Designing an antibody Fv against a Bacteroidota HIT family protein

This site on a HIT family protein from Bacteroidota poses a mixed chemical problem. Oily side chains lie beside loops bearing charges, amides and exposed backbone, so a binder must cover the former without stranding the latter. All structures and binding effects here are computed, not measured.

Target sequence: MASIFTKIINGEIPSYKIAENDQYIAILDAFPLVEGHVLVIPKQEVDKIFDLDKETYSGLMDFAYDIAKAIEKAIPCLRVGVAVVGLEVPHVHVHLVPLNSMDDINFKNPKLQLDSTQMYVIAEKIKSSL

Starting Fv: VH: EVQLVESGGGLVKPGGSLRLSCAASGYTFGFFPIHWVRQAPGKGLEWIGYIDVEYDSAHYNEKFKTRFTISVDKAKNSAYLQMNSLRAEDTAVYYCTRQEYPIIGLAYWGQGTLVTVSS VL: DIQMTQSPSSLSASVGDRVTITCRASEDISNNLAWYQQKPGKVPKLLIYDASTLQTGVPSRFSGTGSGTDYTLTISSLQPEDVATYFCQQNRYYPTTFGQGTKLEIK

A model of the two together, with the target as the first chain:
């Protein structure tokens, strides 16, 4: 069964897209820790990040680097935090989280409630900084 | 197809305990939070809390935090509502619900399970 | 907690009437507002989210408007199957809270 991210990539489920190429996609997290929380995802459906071949892994991180630079320009933050967790969704996704305190990247925090207009504006801000 | 099925409701005396179950199917269970909402007979809706299944992190309406516990069993694709120190005012139909990605609204509802707290 | 006050508590209208139901939040909820329909003996059904966006499969006679603290659900031409209790819900702040409901009946 295709993962939720594969369904998003195939256009079966809508998303707030930041950037996309033949191998990778970046979208806003719909359950964000903070404004500007982005997921960077390989189109290849692989469960564990270190099971990616090295070329795909390296390209994923290069893509994430470009997205992180755009986030830094678009979203007020001290830096962008990077995390890979993904125990429950068997499809690699790299978290890019704008940080203003250490607690901002605490995945047990309650998630922000942002409406579609707010999410669209955030996505457009990041896109225009690419 | 997304399905949520509640069970475990019934008659219980004041001060008693009851555990409700929410069996989920038709989607990637770990990706979506599960909410619990109740409705007293002839009354409106009241949010109890949710659990972030992926990170096993429950968040509560403060009103219920000391008596109710939300948990998950990922192997069974199930969420639970443990209710303790039950009172007559806890009599209600209890629903588990889920959002539709990427929207916030509660798009998927189970059929509900009735809890009656009575002497 | 954010208090959600619906108005009216109940109303009766004729088939074909334009019906409006209002929902007021005790503070600005920035369009984080959903509307639900609960027909007698049924579970709640999401109609509208983000104040104005119609959920898939909901008839176009339903619409939502509003901003800040004041929101309105409109049924442009009431149908017999619209007999229900309608609830608003704010999703801006935890705990997320519902209005007390508006019972709609056909004359």
């Amino acid at each position: 069964m295709a993962s939720i991210f594969t369904k998003i990539i195939n256009g079966e489920i809508p998303s707030y897209k930041i950037a996309e190429n033949d191998q990778y996609i970046a979208i806003l997290d719909a359950f964000p820790l903070v404004e500007g929380h982005v997921l960077v995802i390989p189109k290849q459906e692989v469960d564990k990040i270190f099971d990616l071949d090295k070329e795909t892994y390296s390209g994923l991180m290069d893509f994430a680097y470009d997205i992180a630079k755009a986030i830094e320009k678009a979203i007020p933050c001290l830096r962008v935090g990077v995390a890979v967790v993904g125990l429950e969704v068997p499809h690699v996704h790299v978290h890019l989280v704008p940080l203003n305190s250490m607690d901002d990247i605490n995945f047990k925090n309650p998630k922000l409630q942002l409406d579609s207009t707010q999410m669209y504006v955030i996505a457009e801000k990041i896109k225009s900084s690419l | 197809e997304v399905q949520l099925v509640e069970s475990g409701g019934g008659l219980v005396k004041p001060g008693g305990s009851l555990r409700l179950s929410c069996a989920a199917s038709g989607y990637t269970f770990g990706f979506f939070p599960i909410h619990w909402v109740r409705q007293a007979p002839g009354k409106g809706l009241e949010w109890i809390g949710y659990i972030d299944v992926e990170y096993d992190s429950a968040h509560y309406n403060e009103k219920f935090k000391t008596r109710f516990t939300i948990s998950v069993d990922k192997a069974k694709n199930s969420a639970y509502l443990q209710m303790n120190s039950l009172r007559a005012e806890d009599t209600a139909v209890y629903y588990c619900t889920r959002q539709e990605y990427p929207i916030i609204g509660l798009a998927y509802w189970g059929q509900g399970t009735l809890v009656t707290v009575s002497s | 907690d954010i208090q959600m006050t619906q108005s009216p508590s109940s109303l009766s209208a004729s088939v074909g009437d334009r019906v409006t139901i209002t929902c007021r939040a005790s503070e600005d909820i920035s369009n984080n507002l959903a509307w639900y329909q609960q027909k007698p003996g049924k579970v709640p059904k999401l109609l509208i989210y983000d104040a104005s966006t119609l959920q898939t499969g909901v008839p176009s006679r339903f619409s939502g408007t509003g901003s800040g603290t004041d929101y309105t659900l409109t049924i442009s031409s009431l149908q017999p199957e619209d007999v229900a209790t309608y609830f608003c819900q704010q999703n801006r702040y935890y705990p997320t809270t519902f209005g007390q409901g508006t019972k709609l009946e056909i004359k």

Numbering runs sequentially along each chain. Binder residues are marked heavy or light, and all others belong to the target. Each variant is made from, and compared with, the incumbent, the best design so far.

1. How would binding shift with heavy D52Y and heavy Y55F in CDR-H2? Result: It is predicted to weaken sharply. In the incumbent, heavy D52 forms a salt bridge with K111 and heavy Y55 rests against F107. The variant cannot be placed reliably. Losing the charge pair is a plausible cause, but the substitutions are not tested separately.

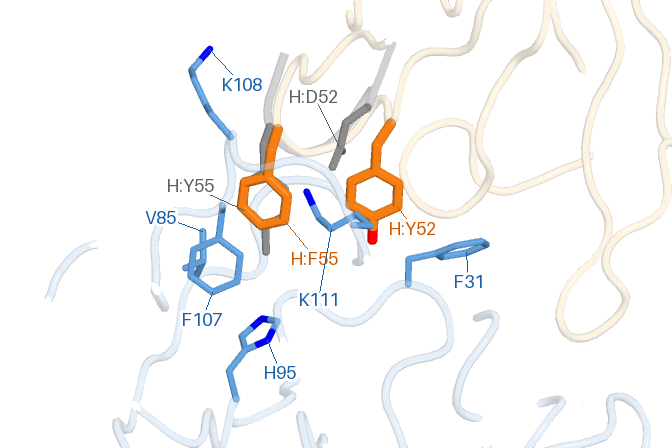
Heavy D52Y and Y55F near target F107 and K111, with old side chains gray, new ones orange and target residues blue. In every panel, a dashed line is a polar contact in that particular model; some don't hold up in repeat predictions, and the text doesn't count them.

2. Should we expect heavy P33M, in CDR-H1, to boost binding? Result: Yes, a boost is predicted. Proline touches target F31; methionine keeps that contact and reaches K111, while heavy F32 now also meets target F31. The longer, flexible side chain may fill this nonpolar space better. This variant becomes the incumbent.

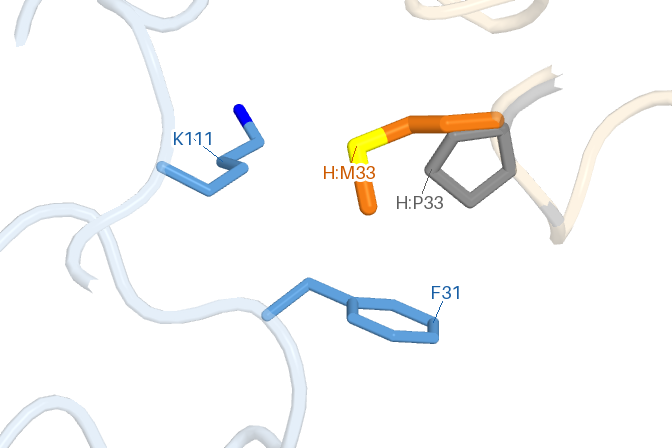
Heavy P33M with target F31 and K111.

3. Does heavy Y50W, in CDR-H2, render the binder less effective? Result: Yes, far less effective by prediction. Tyrosine hydrogen-bonds to the K111 backbone, whereas the variant has no dependable binding mode. Tryptophan is bulkier and lacks the hydroxyl, so it probably cannot reproduce that bond.

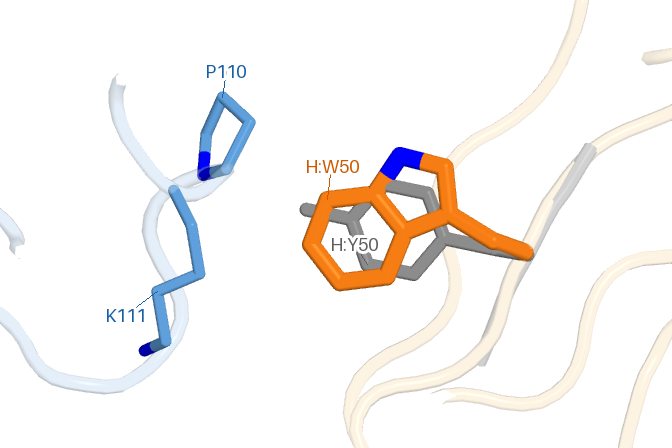
Heavy Y50W laid onto the earlier design's pose, with target P110 and K111.

4. What do light R92Y and light Y94E, in CDR-L3, do to the interaction? Result: They are predicted to loosen it greatly. Light R92 only grazes Q113, but light Y94 lies against P110 and Q113 and hydrogen-bonds to Q113 and the K111 backbone. No credible complex emerges. Losing the tyrosine is the likelier cause, though neither change is isolated.

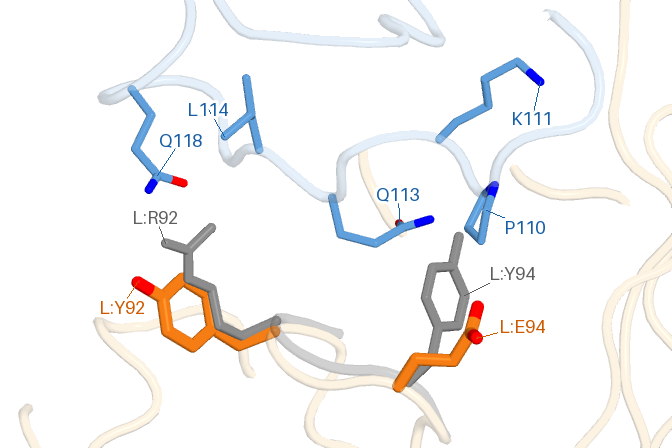
Light R92Y and Y94E near target P110, K111 and Q113.

5. Is heavy P102D, in CDR-H3, a gain, a loss or a wash? Result: A large predicted loss. Proline sits against P14 and Y16, and with aspartate the binder's placement is uncertain. A charge is probably costly to bury against these rings.

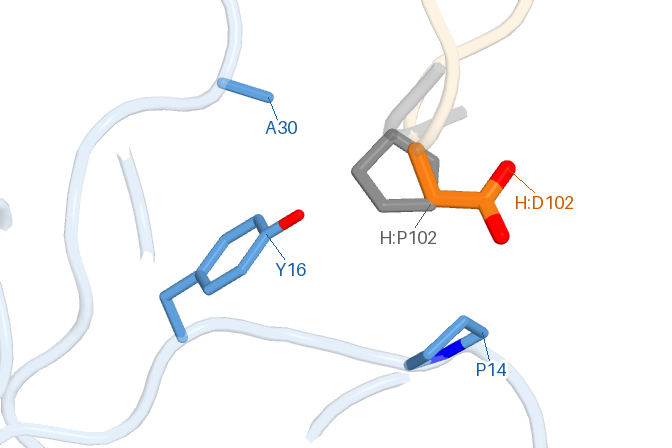
Heavy P102D with target P14, Y16 and A30.

6. Does the variant with heavy F32N and heavy Y50L bind more tightly than the incumbent? Result: No, it is expected to bind far less tightly. Heavy F32 covers I4 and target F31, and heavy Y50 bonds to the K111 backbone. The variant finds no settled position. Asparagine gives up nonpolar surface and leucine has no hydrogen-bonding side chain, so either could be responsible.

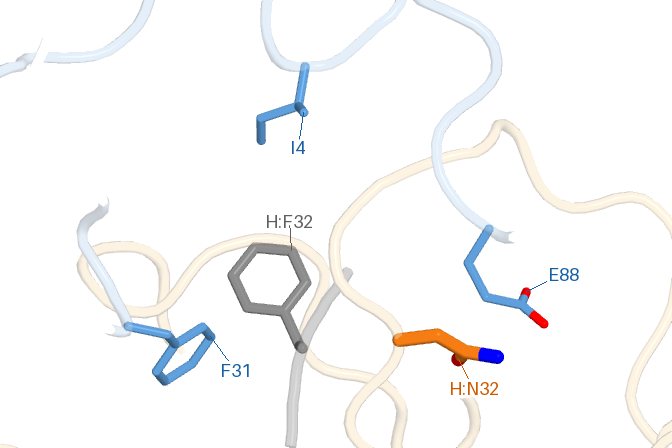
Heavy F32N with target I4 and F31.

7. How would binding shift with heavy I104N in CDR-H3? Result: It would probably stay about the same. Isoleucine leans on Q113 and L114, while asparagine instead hydrogen-bonds to the L114 backbone. The new bond may offset the lost packing. The incumbent stays.

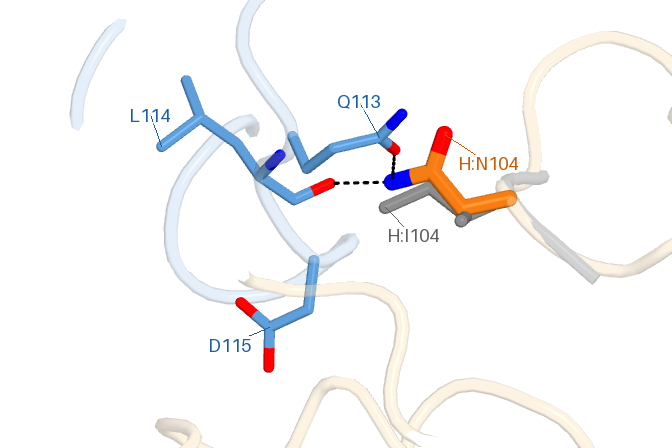
Heavy I104N with target Q113, L114 and D115.

8. Should we expect heavy F31I and heavy M33P to boost binding? Result: No, a steep decline is predicted. Heavy F31 nestles among target I4, F5, F31 and V89, and heavy M33 touches target F31 and K111. No trustworthy arrangement replaces these contacts. Since the starting design docks with proline at heavy 33, suspicion falls on isoleucine, which may be too small to span the cluster.

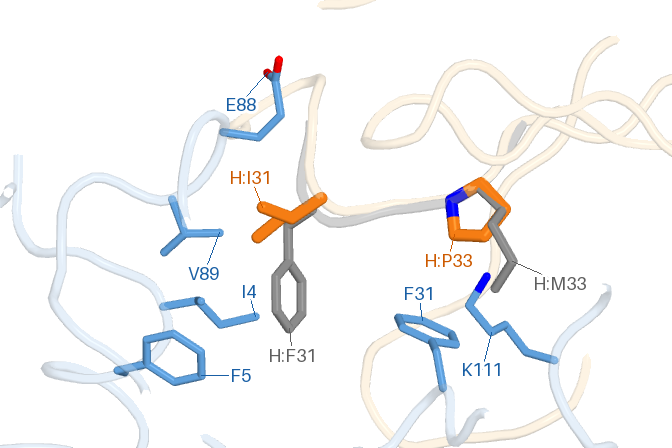
Heavy F31I and M33P with target I4, F5, F31, V89 and K111.

9. Do heavy Y50W and light Y94W render the binder less effective? Result: Yes, the predicted drop is large. Both tyrosines hydrogen-bond to the K111 backbone, and light Y94 also engages P110 and Q113. The variant's docking is unresolved. Heavy Y50W is damaging alone, so this says little about tryptophan at light 94.

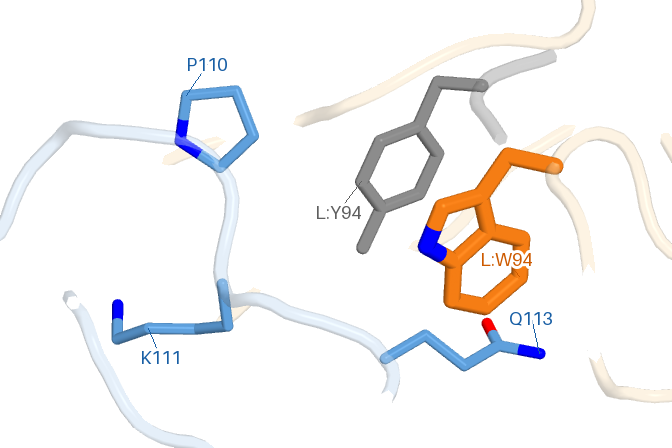
Light Y94W with target P110, K111 and Q113.

10. What do heavy F32W and heavy Y101R do to the interaction? Result: They loosen it severely in the model. Heavy F32 contacts I4 and target F31, while heavy Y101, in CDR-H3, lies among I8, I13, A30 and target F31. The variant yields no convincing complex. Arginine may bring charge into an oily patch and tryptophan may crowd its neighbours, but their effects cannot be separated.

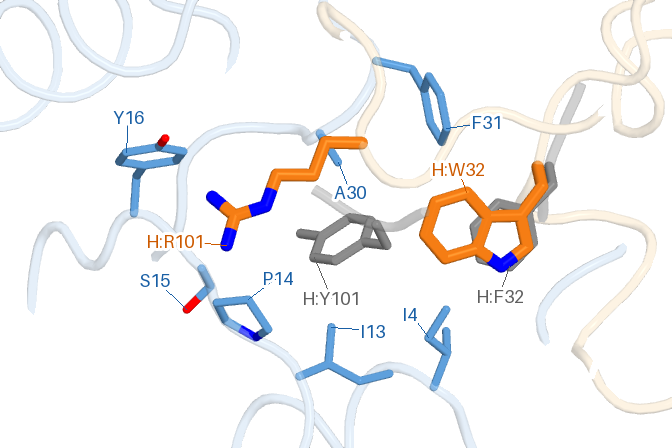
Heavy F32W and Y101R near target I4, I13, A30 and F31.

11. Is heavy F32I a gain, a loss or a wash? Result: A large computed loss. Phenylalanine lies against I4 and target F31, and with isoleucine no clear binding geometry remains. Being hydrophobic seems insufficient here; the phenyl ring's particular size and flat shape probably matter.

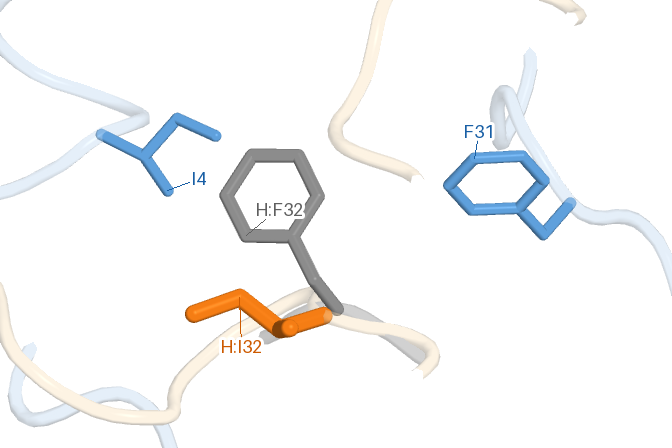
Heavy F32I with target I4 and F31.

12. Does the variant with heavy Y55N and light N91G bind more tightly than the incumbent? Result: No, much less tightly by prediction. Heavy Y55 meets F107, and the backbone of light N91, in CDR-L3, hydrogen-bonds to Q113. The variant cannot be positioned with confidence. Asparagine removes an aromatic contact and glycine may slacken the loop, so either could contribute.

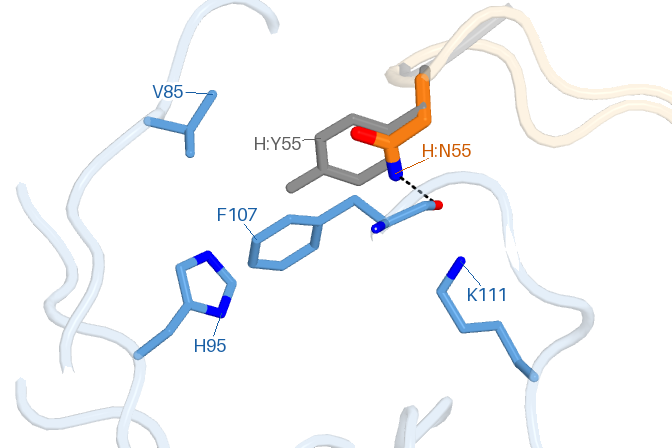
Heavy Y55N near target V85, H95, F107 and K111.

13. How would binding shift with heavy S57A in CDR-H2 and light T53N in CDR-L2? Result: It would probably strengthen. Alanine keeps serine's contact with K108 but gives up its hydrogen bond to that residue's backbone. Light T53 has no lasting target contact, whereas asparagine hydrogen-bonds to S116. That bond may outweigh the lost one, though the credit belongs to the pair. Both substitutions enter the incumbent.

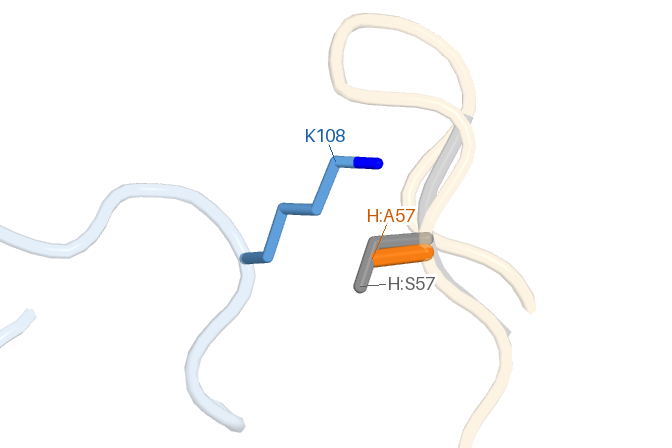
Heavy S57A with target K108.

14. Should we expect heavy M33A and heavy P102M to boost binding? Result: No, expect little change. Alanine loses heavy M33's contact with target F31, and light Y94 loses its hydrogen bond to Q113. Methionine at heavy 102 keeps P14 and Y16 and adds S15. Gains and losses may cancel, and heavy 102 appears to accept another nonpolar residue. Neither substitution is kept.

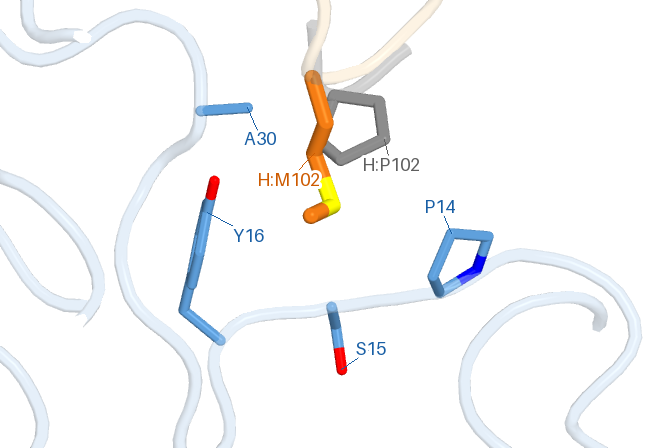
Heavy P102M with target P14, S15 and Y16.

15. Does heavy H59R, in CDR-H2, render the binder less effective? Result: Yes, far less effective in the model. Histidine hydrogen-bonds to the K108 backbone and touches N109 and P110; arginine retains only P110. Heavy Y50 and light Y94 also lose their bonds to the K111 backbone. The long, positive side chain probably disturbs the fit along this lysine-bearing loop.

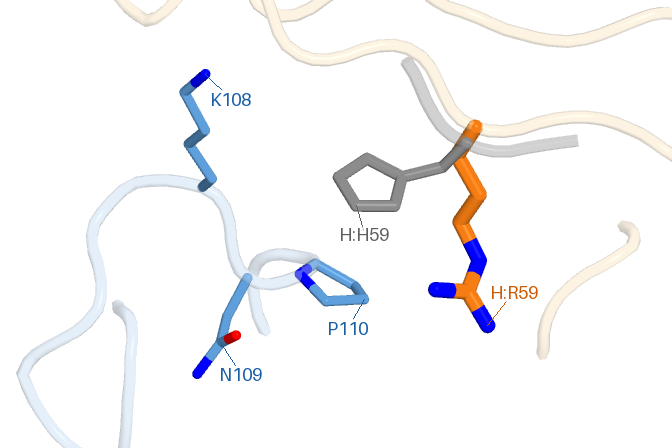
Heavy H59R with target K108, N109 and P110.

16. What does heavy T28P, in CDR-H1, do to the interaction? Result: Nothing notable; it is predicted to hold. Threonine only brushes E88 and V89, and proline just skims I4. The position seems too peripheral to matter much, and the incumbent stays.

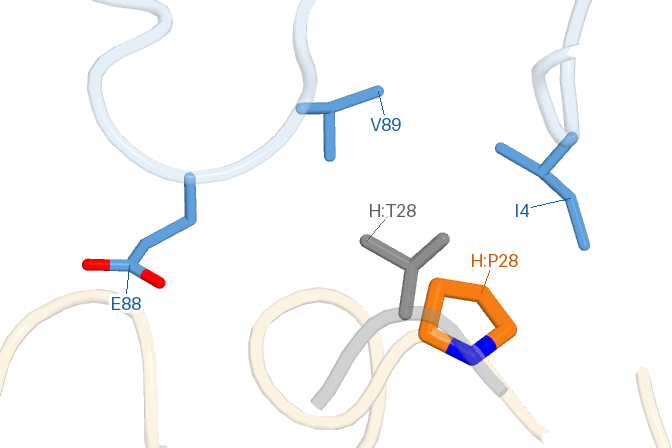
Heavy T28P with target I4, E88 and V89.

The best design overall is variant 13, carrying heavy P33M, heavy S57A and light T53N. It is predicted to bind far better than the start, with moderate confidence in the modelled interface.

Final Fv: VH: EVQLVESGGGLVKPGGSLRLSCAASGYTFGFFMIHWVRQAPGKGLEWIGYIDVEYDAAHYNEKFKTRFTISVDKAKNSAYLQMNSLRAEDTAVYYCTRQEYPIIGLAYWGQGTLVTVSS VL: DIQMTQSPSSLSASVGDRVTITCRASEDISNNLAWYQQKPGKVPKLLIYDASNLQTGVPSRFSGTGSGTDYTLTISSLQPEDVATYFCQQNRYYPTTFGQGTKLEIK

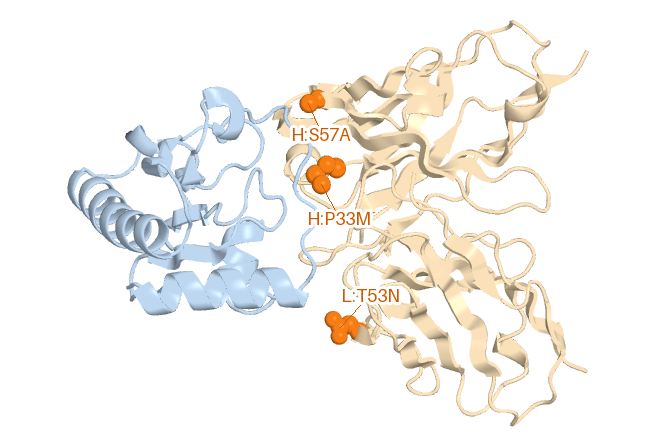
The final complex, with the target pale blue, the binder pale orange and side chains that differ from the start as orange spheres.

What does this target want? Over the oily patch around I4, I13 and target F31, the predictions favor phenylalanine at heavy 31 and 32 and methionine over proline at heavy 33. They support keeping heavy Y101, though it is never changed alone, and a nonpolar residue at heavy 102 against P14 and Y16.

Along the loop from F107 to Q113, they favor precisely placed hydrogen bonds from heavy Y50, heavy H59 and light Y94. Heavy D52 opposite K111 and heavy Y55 against F107 also look worth keeping, though evidence for these and light Y94 comes from paired changes. Asparagine at light 53, reaching S116, is favored together with alanine at heavy 57. Heavy 28 and 104 appear more forgiving.

The predictions argue against isoleucine at heavy 31 or 32, aspartate at heavy 102, and the bulkier tryptophan at heavy 50 or arginine at heavy 59.